# Substitutions at a nanobody's interface with an S-type pyocin domain-containing protein

The target was an S-type pyocin domain-containing protein: MTLSGSRQIPGWSQCIFTLIVLMVKRHTRRFGELEDNKLMIERLEKILTNKLTATDIDKRFYTHEIRELERYRMLGIPDDVNDKSVWNDAHTATLEDFKINEKTQPLYTSEAEDAYIKAELKNSLGSK

The starting nanobody, numbered sequentially rather than by an antibody scheme: QVQLVESGGGLVQAGGSLRLSCAASRRLDDFFSVAWFRQAPGKEREFVAKILISPDVATYGDSVKGRFTISRDKGKNTVYLQMDSLKPEDTAVYYCAASQSRYARYESDDFNYWGQGTQVTVSS

Computed backbone of the complex, before any changes:
Amino acid sequence: MTLSGSRQIPGWSQCIFTLIVLMVKRHTRRFGELEDNKLMIERLEKILTNKLTATDIDKRFYTHEIRELERYRMLGIPDDVNDKSVWNDAHTATLEDFKINEKTQPLYTSEAEDAYIKAELKNSLGSK
Amino acid sequence: QVQLVESGGGLVQAGGSLRLSCAASRRLDDFFSVAWFRQAPGKEREFVAKILISPDVATYGDSVKGRFTISRDKGKNTVYLQMDSLKPEDTAVYYCAASQSRYARYESDDFNYWGQGTQVTVSS
Repeated sequence: MTLSGSRQIPGWSQCIFTLIVLMVKRHTRRFGELEDNKLMIERLEKILTNKLTATDIDKRFYTHEIRELERYRMLGIPDDVNDKSVWNDAHTATLEDFKINEKTQPLYTSEAEDAYIKAELKNSLGSK
Repeated sequence: QVQLVESGGGLVQAGGSLRLSCAASRRLDDFFSVAWFRQAPGKEREFVAKILISPDVATYGDSVKGRFTISRDKGKNTVYLQMDSLKPEDTAVYYCAASQSRYARYESDDFNYWGQGTQVTVSS
């Protein structure tokens, strides 16, 4: 949080964004290790250390993940539990909150989407 | 509010072919993926095939690779399962399933929209 009477300082901004990244990691971990989430989290870590400037995609991603985590918590679901019966409703409601069409306003970079597809193709071929 | 309706099931001789259709009540682009599952009597539902929607990337269960092809008509809200070289072991009720989740992989409980199923019977 910004200190009383001062503009944003680097340590304060970094402190807030650190919490954002931790919350995103906590929520995405419940779904297991997925290559698209891994790449998006790596981007967020570079943004945290000023090695990368956040894009609209990055902001949609972490904002969506944090809001979705809040929904799981309000439903009483522990942070480390993947409750498959809840995911679709939580995801859809979160998209509606921000009026996001995931197909035209992506939550993932093209590189992260490509990594997801590459992992799917490996599974399809049986590690061929 | 989402309806999936399967069609194209029937009786076929071993070595024959069938084409199943899954008509969705919404645009397919509203889903992340559409899948086919099957259930033989006394068995659990088995993953058959999945298509990611845009780009259209197909994934198959080991028992059907090379024999089945999942596809979609980009101008229609329909997903197809072309089933070739059918075996008696393919006899089952075939279900269309859909998910808006990138986390929907290969388990039936990953998918939250389901059709009522269509019977496929392969006789020897």

All structures and binding effects described here were computed, not measured.

## CDR1 and the target's Tyr116

Per the model, the first step, L28T with F32H, probably raised affinity for the target. Neither leucine nor threonine at binder position 28 made a lasting contact, while His32 lay against the target's Tyr116 as Phe32 had, offering a smaller, more polar ring. Elsewhere, some packing against the target's Ile117 and Asp36 disappeared. The contacts did not explain the gain, and neither substitution could be credited alone. Both were carried forward in the incumbent, the best design so far.

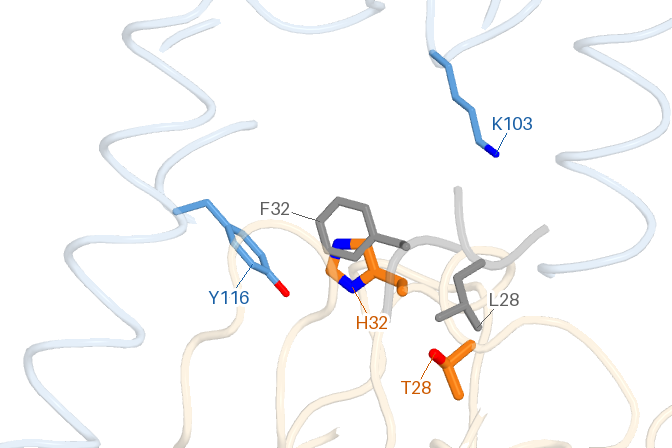
F32H and L28T with target Lys103 and Tyr116; in the close-ups, old side chains are gray, new ones orange and target residues blue. In every panel, a dashed line is a polar contact in that particular model; the discussion ignores those that don't recur across predictions.

## CDR3 and neighboring CDR2

Against the incumbent, R102A with Y103F was predicted to leave the nanobody a far poorer binder. Its Arg102 had formed salt bridges with the target's Asp36 and Glu113 and packed against Tyr108 and Tyr116, while its Tyr103 had hydrogen-bonded to the target's Asn37. The variant could not be placed reliably on the target. Alanine lacks arginine's charge and reach, and phenylalanine lacks tyrosine's hydroxyl, so either loss may have mattered. The pair was dropped.

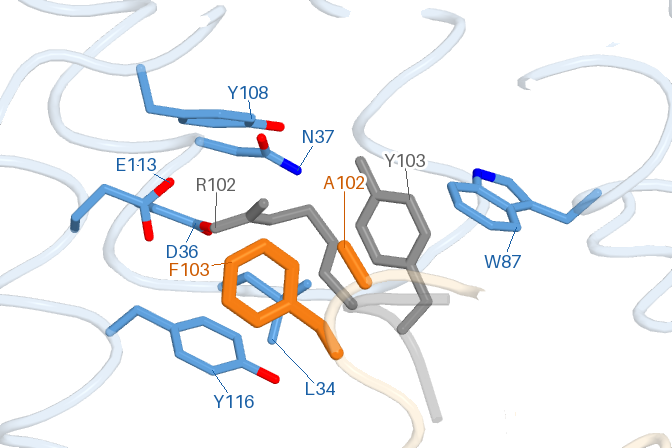
R102A and Y103F, laid onto the earlier design's pose, with target Leu34, Asp36, Asn37, Trp87, Tyr108, Glu113 and Tyr116.

When T59L and Y106E were introduced, the computed verdict for binding was essentially no change. In CDR2, Thr59 had touched the target's Asn123, whereas the larger leucine lay against Glu120, Leu121 and Ser124. In CDR3, Tyr106 had hydrogen-bonded to the target's Glu120 and Asn123, but glutamate found no steady partner. Added packing may have offset lost hydrogen bonds, although contacts shifted elsewhere too. The incumbent stayed.

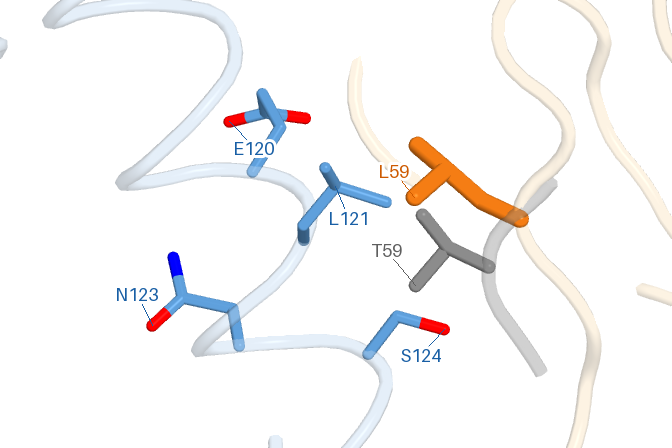
T59L with target Glu120, Leu121, Asn123 and Ser124.

Versus the incumbent, the variant with R105Y and E107L was predicted to be much the weaker binder. The binder's Arg105 had paired with the target's Glu120 and rested on Leu34, and its Glu107 had only grazed the target's Lys84. No trustworthy pose emerged to show what the replacements did. Both substitutions removed a charge from CDR3, but their effects could not be separated, and neither was kept.

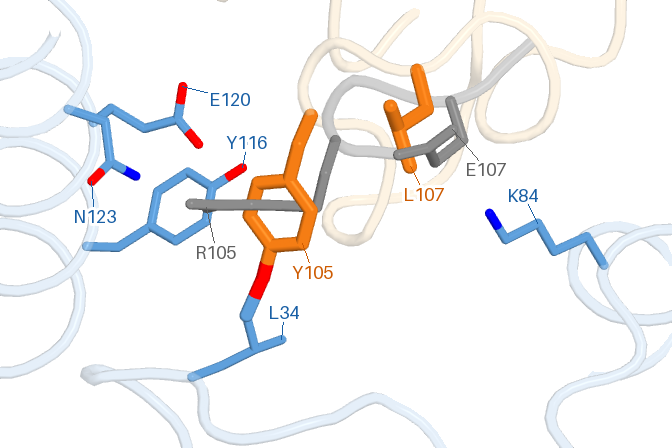
R105Y and E107L with target Leu34, Lys84, Tyr116, Glu120 and Asn123.

## The target patch around Phe31, Leu34 and Trp87

In the model, the variant with Y103H and E107Y looked like a far worse binder than the incumbent. Besides bonding to the target's Asn37, the binder's Tyr103 had nestled against target Phe31, Leu34 and Trp87. The smaller, more polar histidine might cover that nonpolar patch poorly. However, the binder also lost its Glu107 near the target's Lys84, and no dependable pose was available to settle the cause. The pair was discarded.

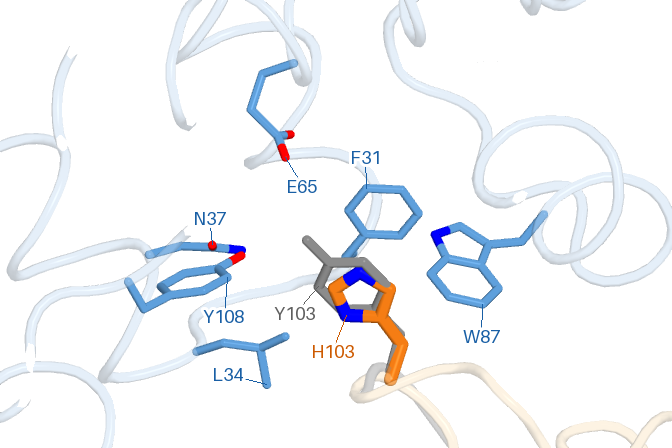
Y103H with target Phe31, Leu34, Asn37, Glu65, Trp87 and Tyr108.

There was reason to expect that the next step, Y103W with Y106L, made binding much weaker. Tryptophan kept binder position 103 aromatic, but it was bulkier and had no hydroxyl to offer the target's Asn37. Leucine at binder position 106 could not reproduce tyrosine's hydrogen bonds to target Glu120 and Asn123. With the variant's placement uncertain, these remained only possible causes, and the incumbent stood.

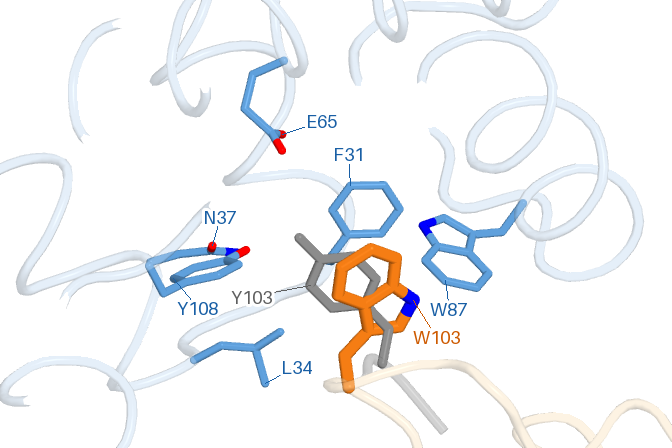
Y103W with target Phe31, Leu34, Asn37, Glu65, Trp87 and Tyr108.

Per the model, Y103T with Y106S probably lowered affinity sharply. Both binder positions retained a hydroxyl but lost the ring that had held it out toward the target. No convincing pose was found, and the variant was set aside. Position 106 had already lost its tyrosine without net harm alongside T59L, so suspicion fell mainly on position 103, where threonine was probably too short to span the nonpolar patch.

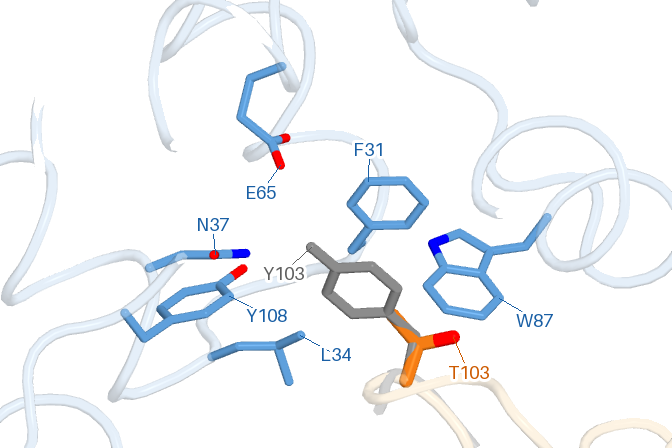
Y103T with target Phe31, Leu34, Asn37, Glu65, Trp87 and Tyr108.

## CDR3 and the target's charged residues

Against the incumbent, S101T with R102S was predicted to make a far poorer binder. The binder's Ser101 had sat against the target's Trp87, where threonine's extra methyl group might crowd. Serine at binder position 102 could not replace arginine's salt bridges to target Asp36 and Glu113, perhaps the greater cost. The model gave no reliable arrangement for the complex, and both substitutions were dropped.

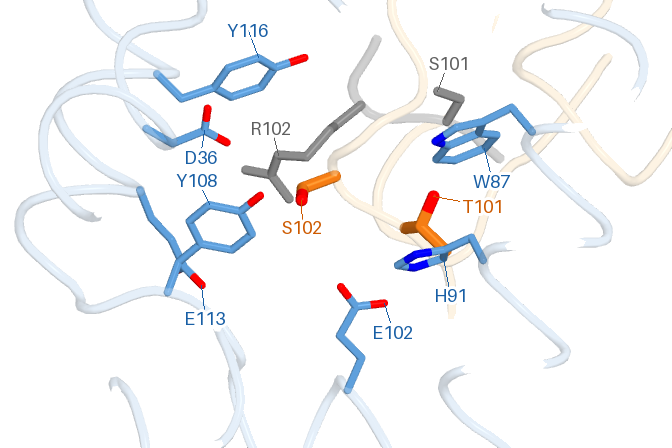
S101T and R102S with target Asp36, Trp87, His91, Glu102, Tyr108, Glu113 and Tyr116.

With R102F introduced alone, the computed verdict for binding was impairment. The binder's new ring packed against the target's Glu113, Tyr116 and Ile117, and the backbone hydrogen bond to Tyr116 survived, but the salt bridges were gone. The binder's Tyr103 also lost its bond to target Asn37, while CDR1 gained contact with target Lys103. Nonpolar packing apparently could not stand in for a positive charge between acidic residues, and the incumbent kept Arg102.

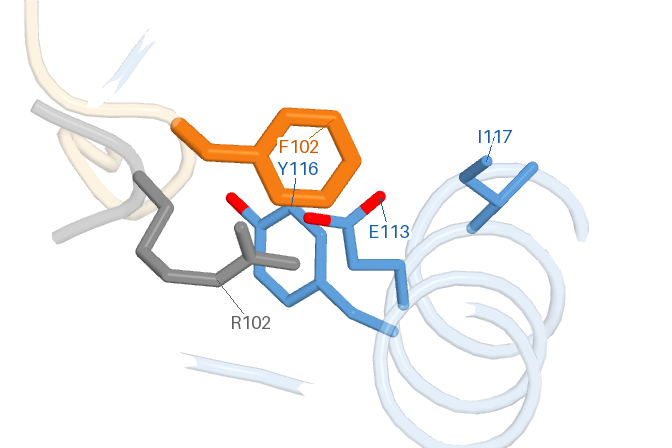
R102F, with the old binder laid onto the new pose, and target Glu113, Tyr116 and Ile117.

Versus the incumbent, the R105F variant was probably the stronger binder, by the model's estimate. The binder's Phe105 gave up arginine's salt bridge to the target's Glu120, stayed against Leu34 and gained packing on Tyr116. Its Thr59 also switched from target Asn123 to Glu120. A nonpolar ring seemed to suit the space between a leucine and a tyrosine. The earlier setback with R105Y and E107L may therefore have come from tyrosine's hydroxyl or from the change at binder position 107. R105F was carried forward.

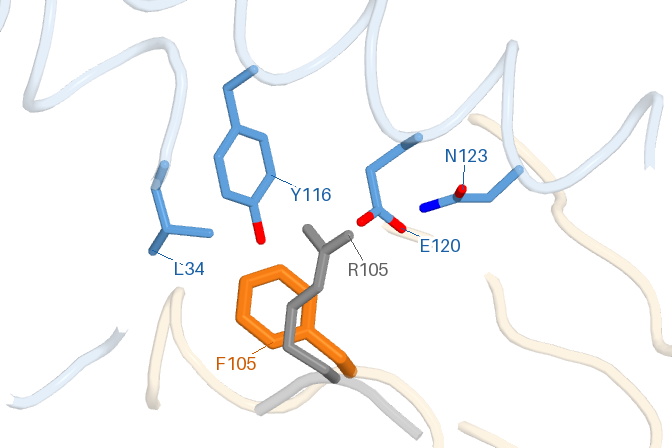
R105F with target Leu34, Tyr116, Glu120 and Asn123.

As modelled, the variant with Y106R and N112D looked like a better binder than the new incumbent. At binder position 106, tyrosine's hydrogen bond to the target's Glu120 gave way to arginine resting on Ser124. The binder's Asn112 had no persistent contact by this stage, and Asp112 only brushed the target's Asn88. These modest changes did not account for the gain or show which substitution supplied it. Both joined the incumbent.

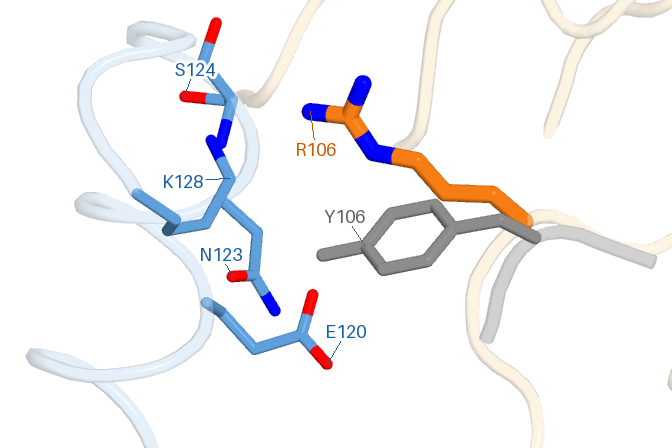
Y106R with target Glu120, Asn123, Ser124 and Lys128.

There was reason to expect that D110Y made binding much weaker. The binder's Asp110 had formed a salt bridge with the target's Lys84, and with tyrosine there the model could not settle on a pose. Because this substitution came alone, it pointed directly to position 110, where a small acid probably suited the lysine better than a bulky, neutral ring. The aspartate stayed.

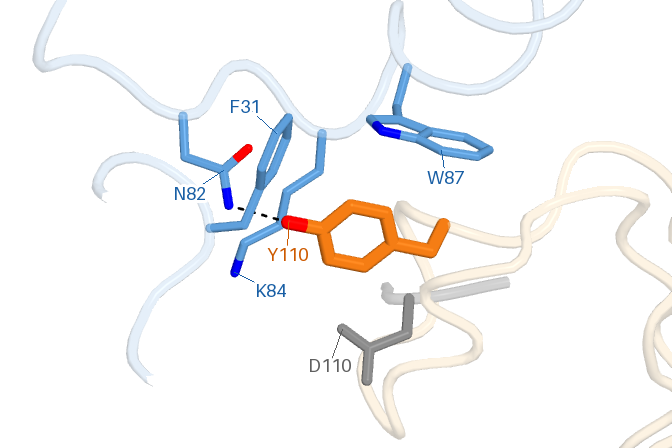
D110Y with target Phe31, Asn82, Lys84 and Trp87.

Per the model, R102I probably lowered affinity greatly. Isoleucine is short, branched and uncharged, so it could not bridge to the target's Asp36 and Glu113 as the binder's arginine had. Unlike phenylalanine, it yielded no credible pose, perhaps because it also lacked a broad, flat packing surface. It was not retained.

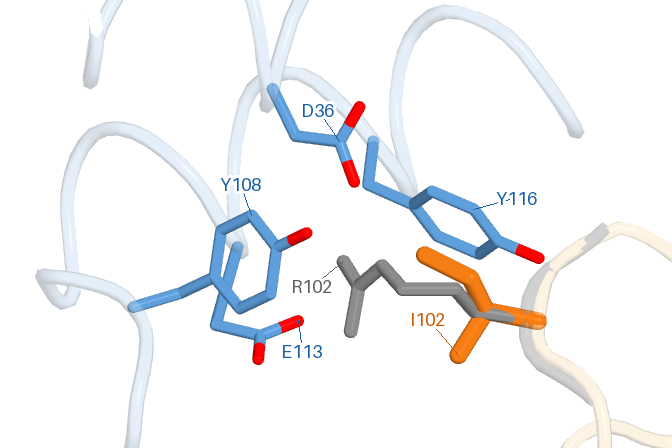
R102I, laid onto the earlier design's pose, with target Asp36, Tyr108, Glu113 and Tyr116.

## CDR2 and the target helix bearing Glu120

Against the incumbent, D30N with K50L was predicted to leave a far poorer binder. In CDR1, Asp30 had made only glancing contact with the target's Lys103, whereas Lys50 in CDR2 had formed a salt bridge with the target's Glu120. Losing that bridge seemed the likelier cause, but the substitutions were not tried separately and the variant's position was unresolved. Neither was kept.

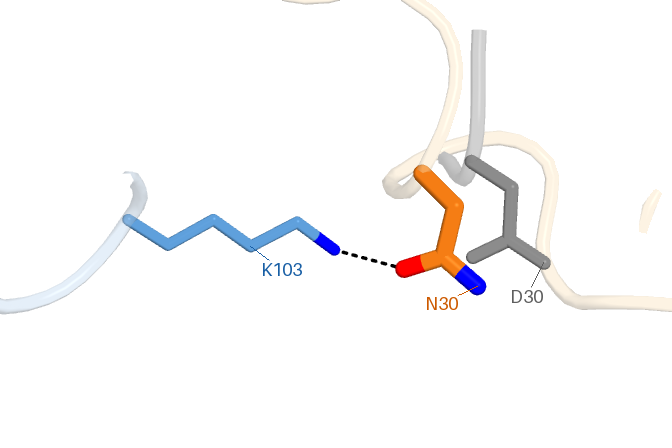
D30N with target Lys103.

When L52A and R106G were introduced, the computed verdict for binding was severe impairment. The binder's Leu52 had packed against the target's Tyr116 and Glu120, and its Arg106 against the target's Ser124. Alanine probably left a gap along that helix, while glycine removed a side chain and may have loosened CDR3. No secure pose emerged, either substitution could have been responsible, and the incumbent remained.

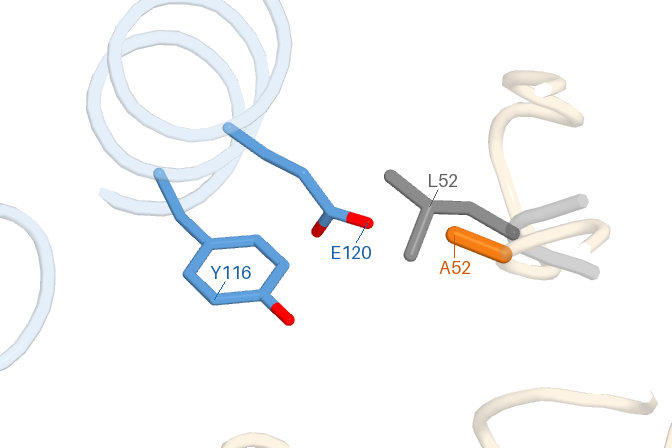
L52A with target Tyr116 and Glu120.

## The interface as a whole

The best design overall carried L28T, F32H, R105F, Y106R and N112D. Its interface was modelled with confidence, and it was predicted to bind far better than the starting nanobody.

Its sequence: QVQLVESGGGLVQAGGSLRLSCAASRRTDDFHSVAWFRQAPGKEREFVAKILISPDVATYGDSVKGRFTISRDKGKNTVYLQMDSLKPEDTAVYYCAASQSRYAFRESDDFDYWGQGTQVTVSS

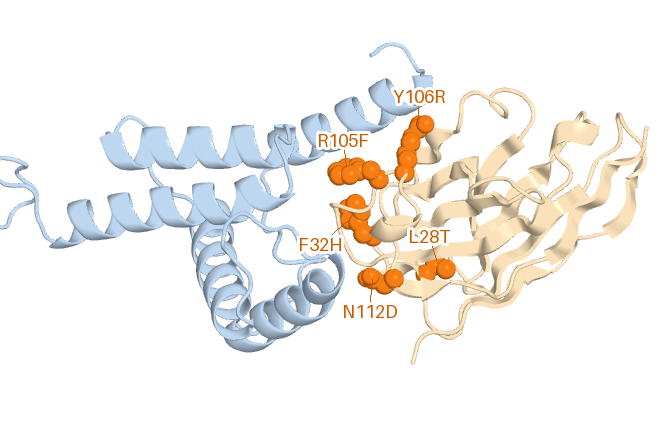
The whole final complex, with the target pale blue, the binder pale orange and side chains that differ from the start as orange spheres.

The predictions favored a binder whose CDR3 met the target's charges, with Arg102 reaching target Asp36 and Glu113, and Asp110, beside Asp109, pairing with target Lys84. They also favored rings on the nonpolar surface around the target's Leu34, supplied by the binder's Phe105 and probably its Tyr103, although that tyrosine was never changed alone. In CDR2, the evidence leaned toward a positive Lys50 and a nonpolar Leu52 against the target helix bearing Tyr116 and Glu120, again from paired substitutions only.

Binder positions 28, 32, 59, 106 and 112 accepted at least some change. The predictions argued most directly against uncharged replacements for the binder's Arg102 and a bulky, neutral ring in place of its Asp110, and more tentatively against altering Tyr103, neutralizing Lys50 or Glu107, or shrinking Leu52. A salt bridge alone did not mark a residue as essential: exchanging arginine for phenylalanine lowered predicted affinity at binder position 102 and raised it at 105.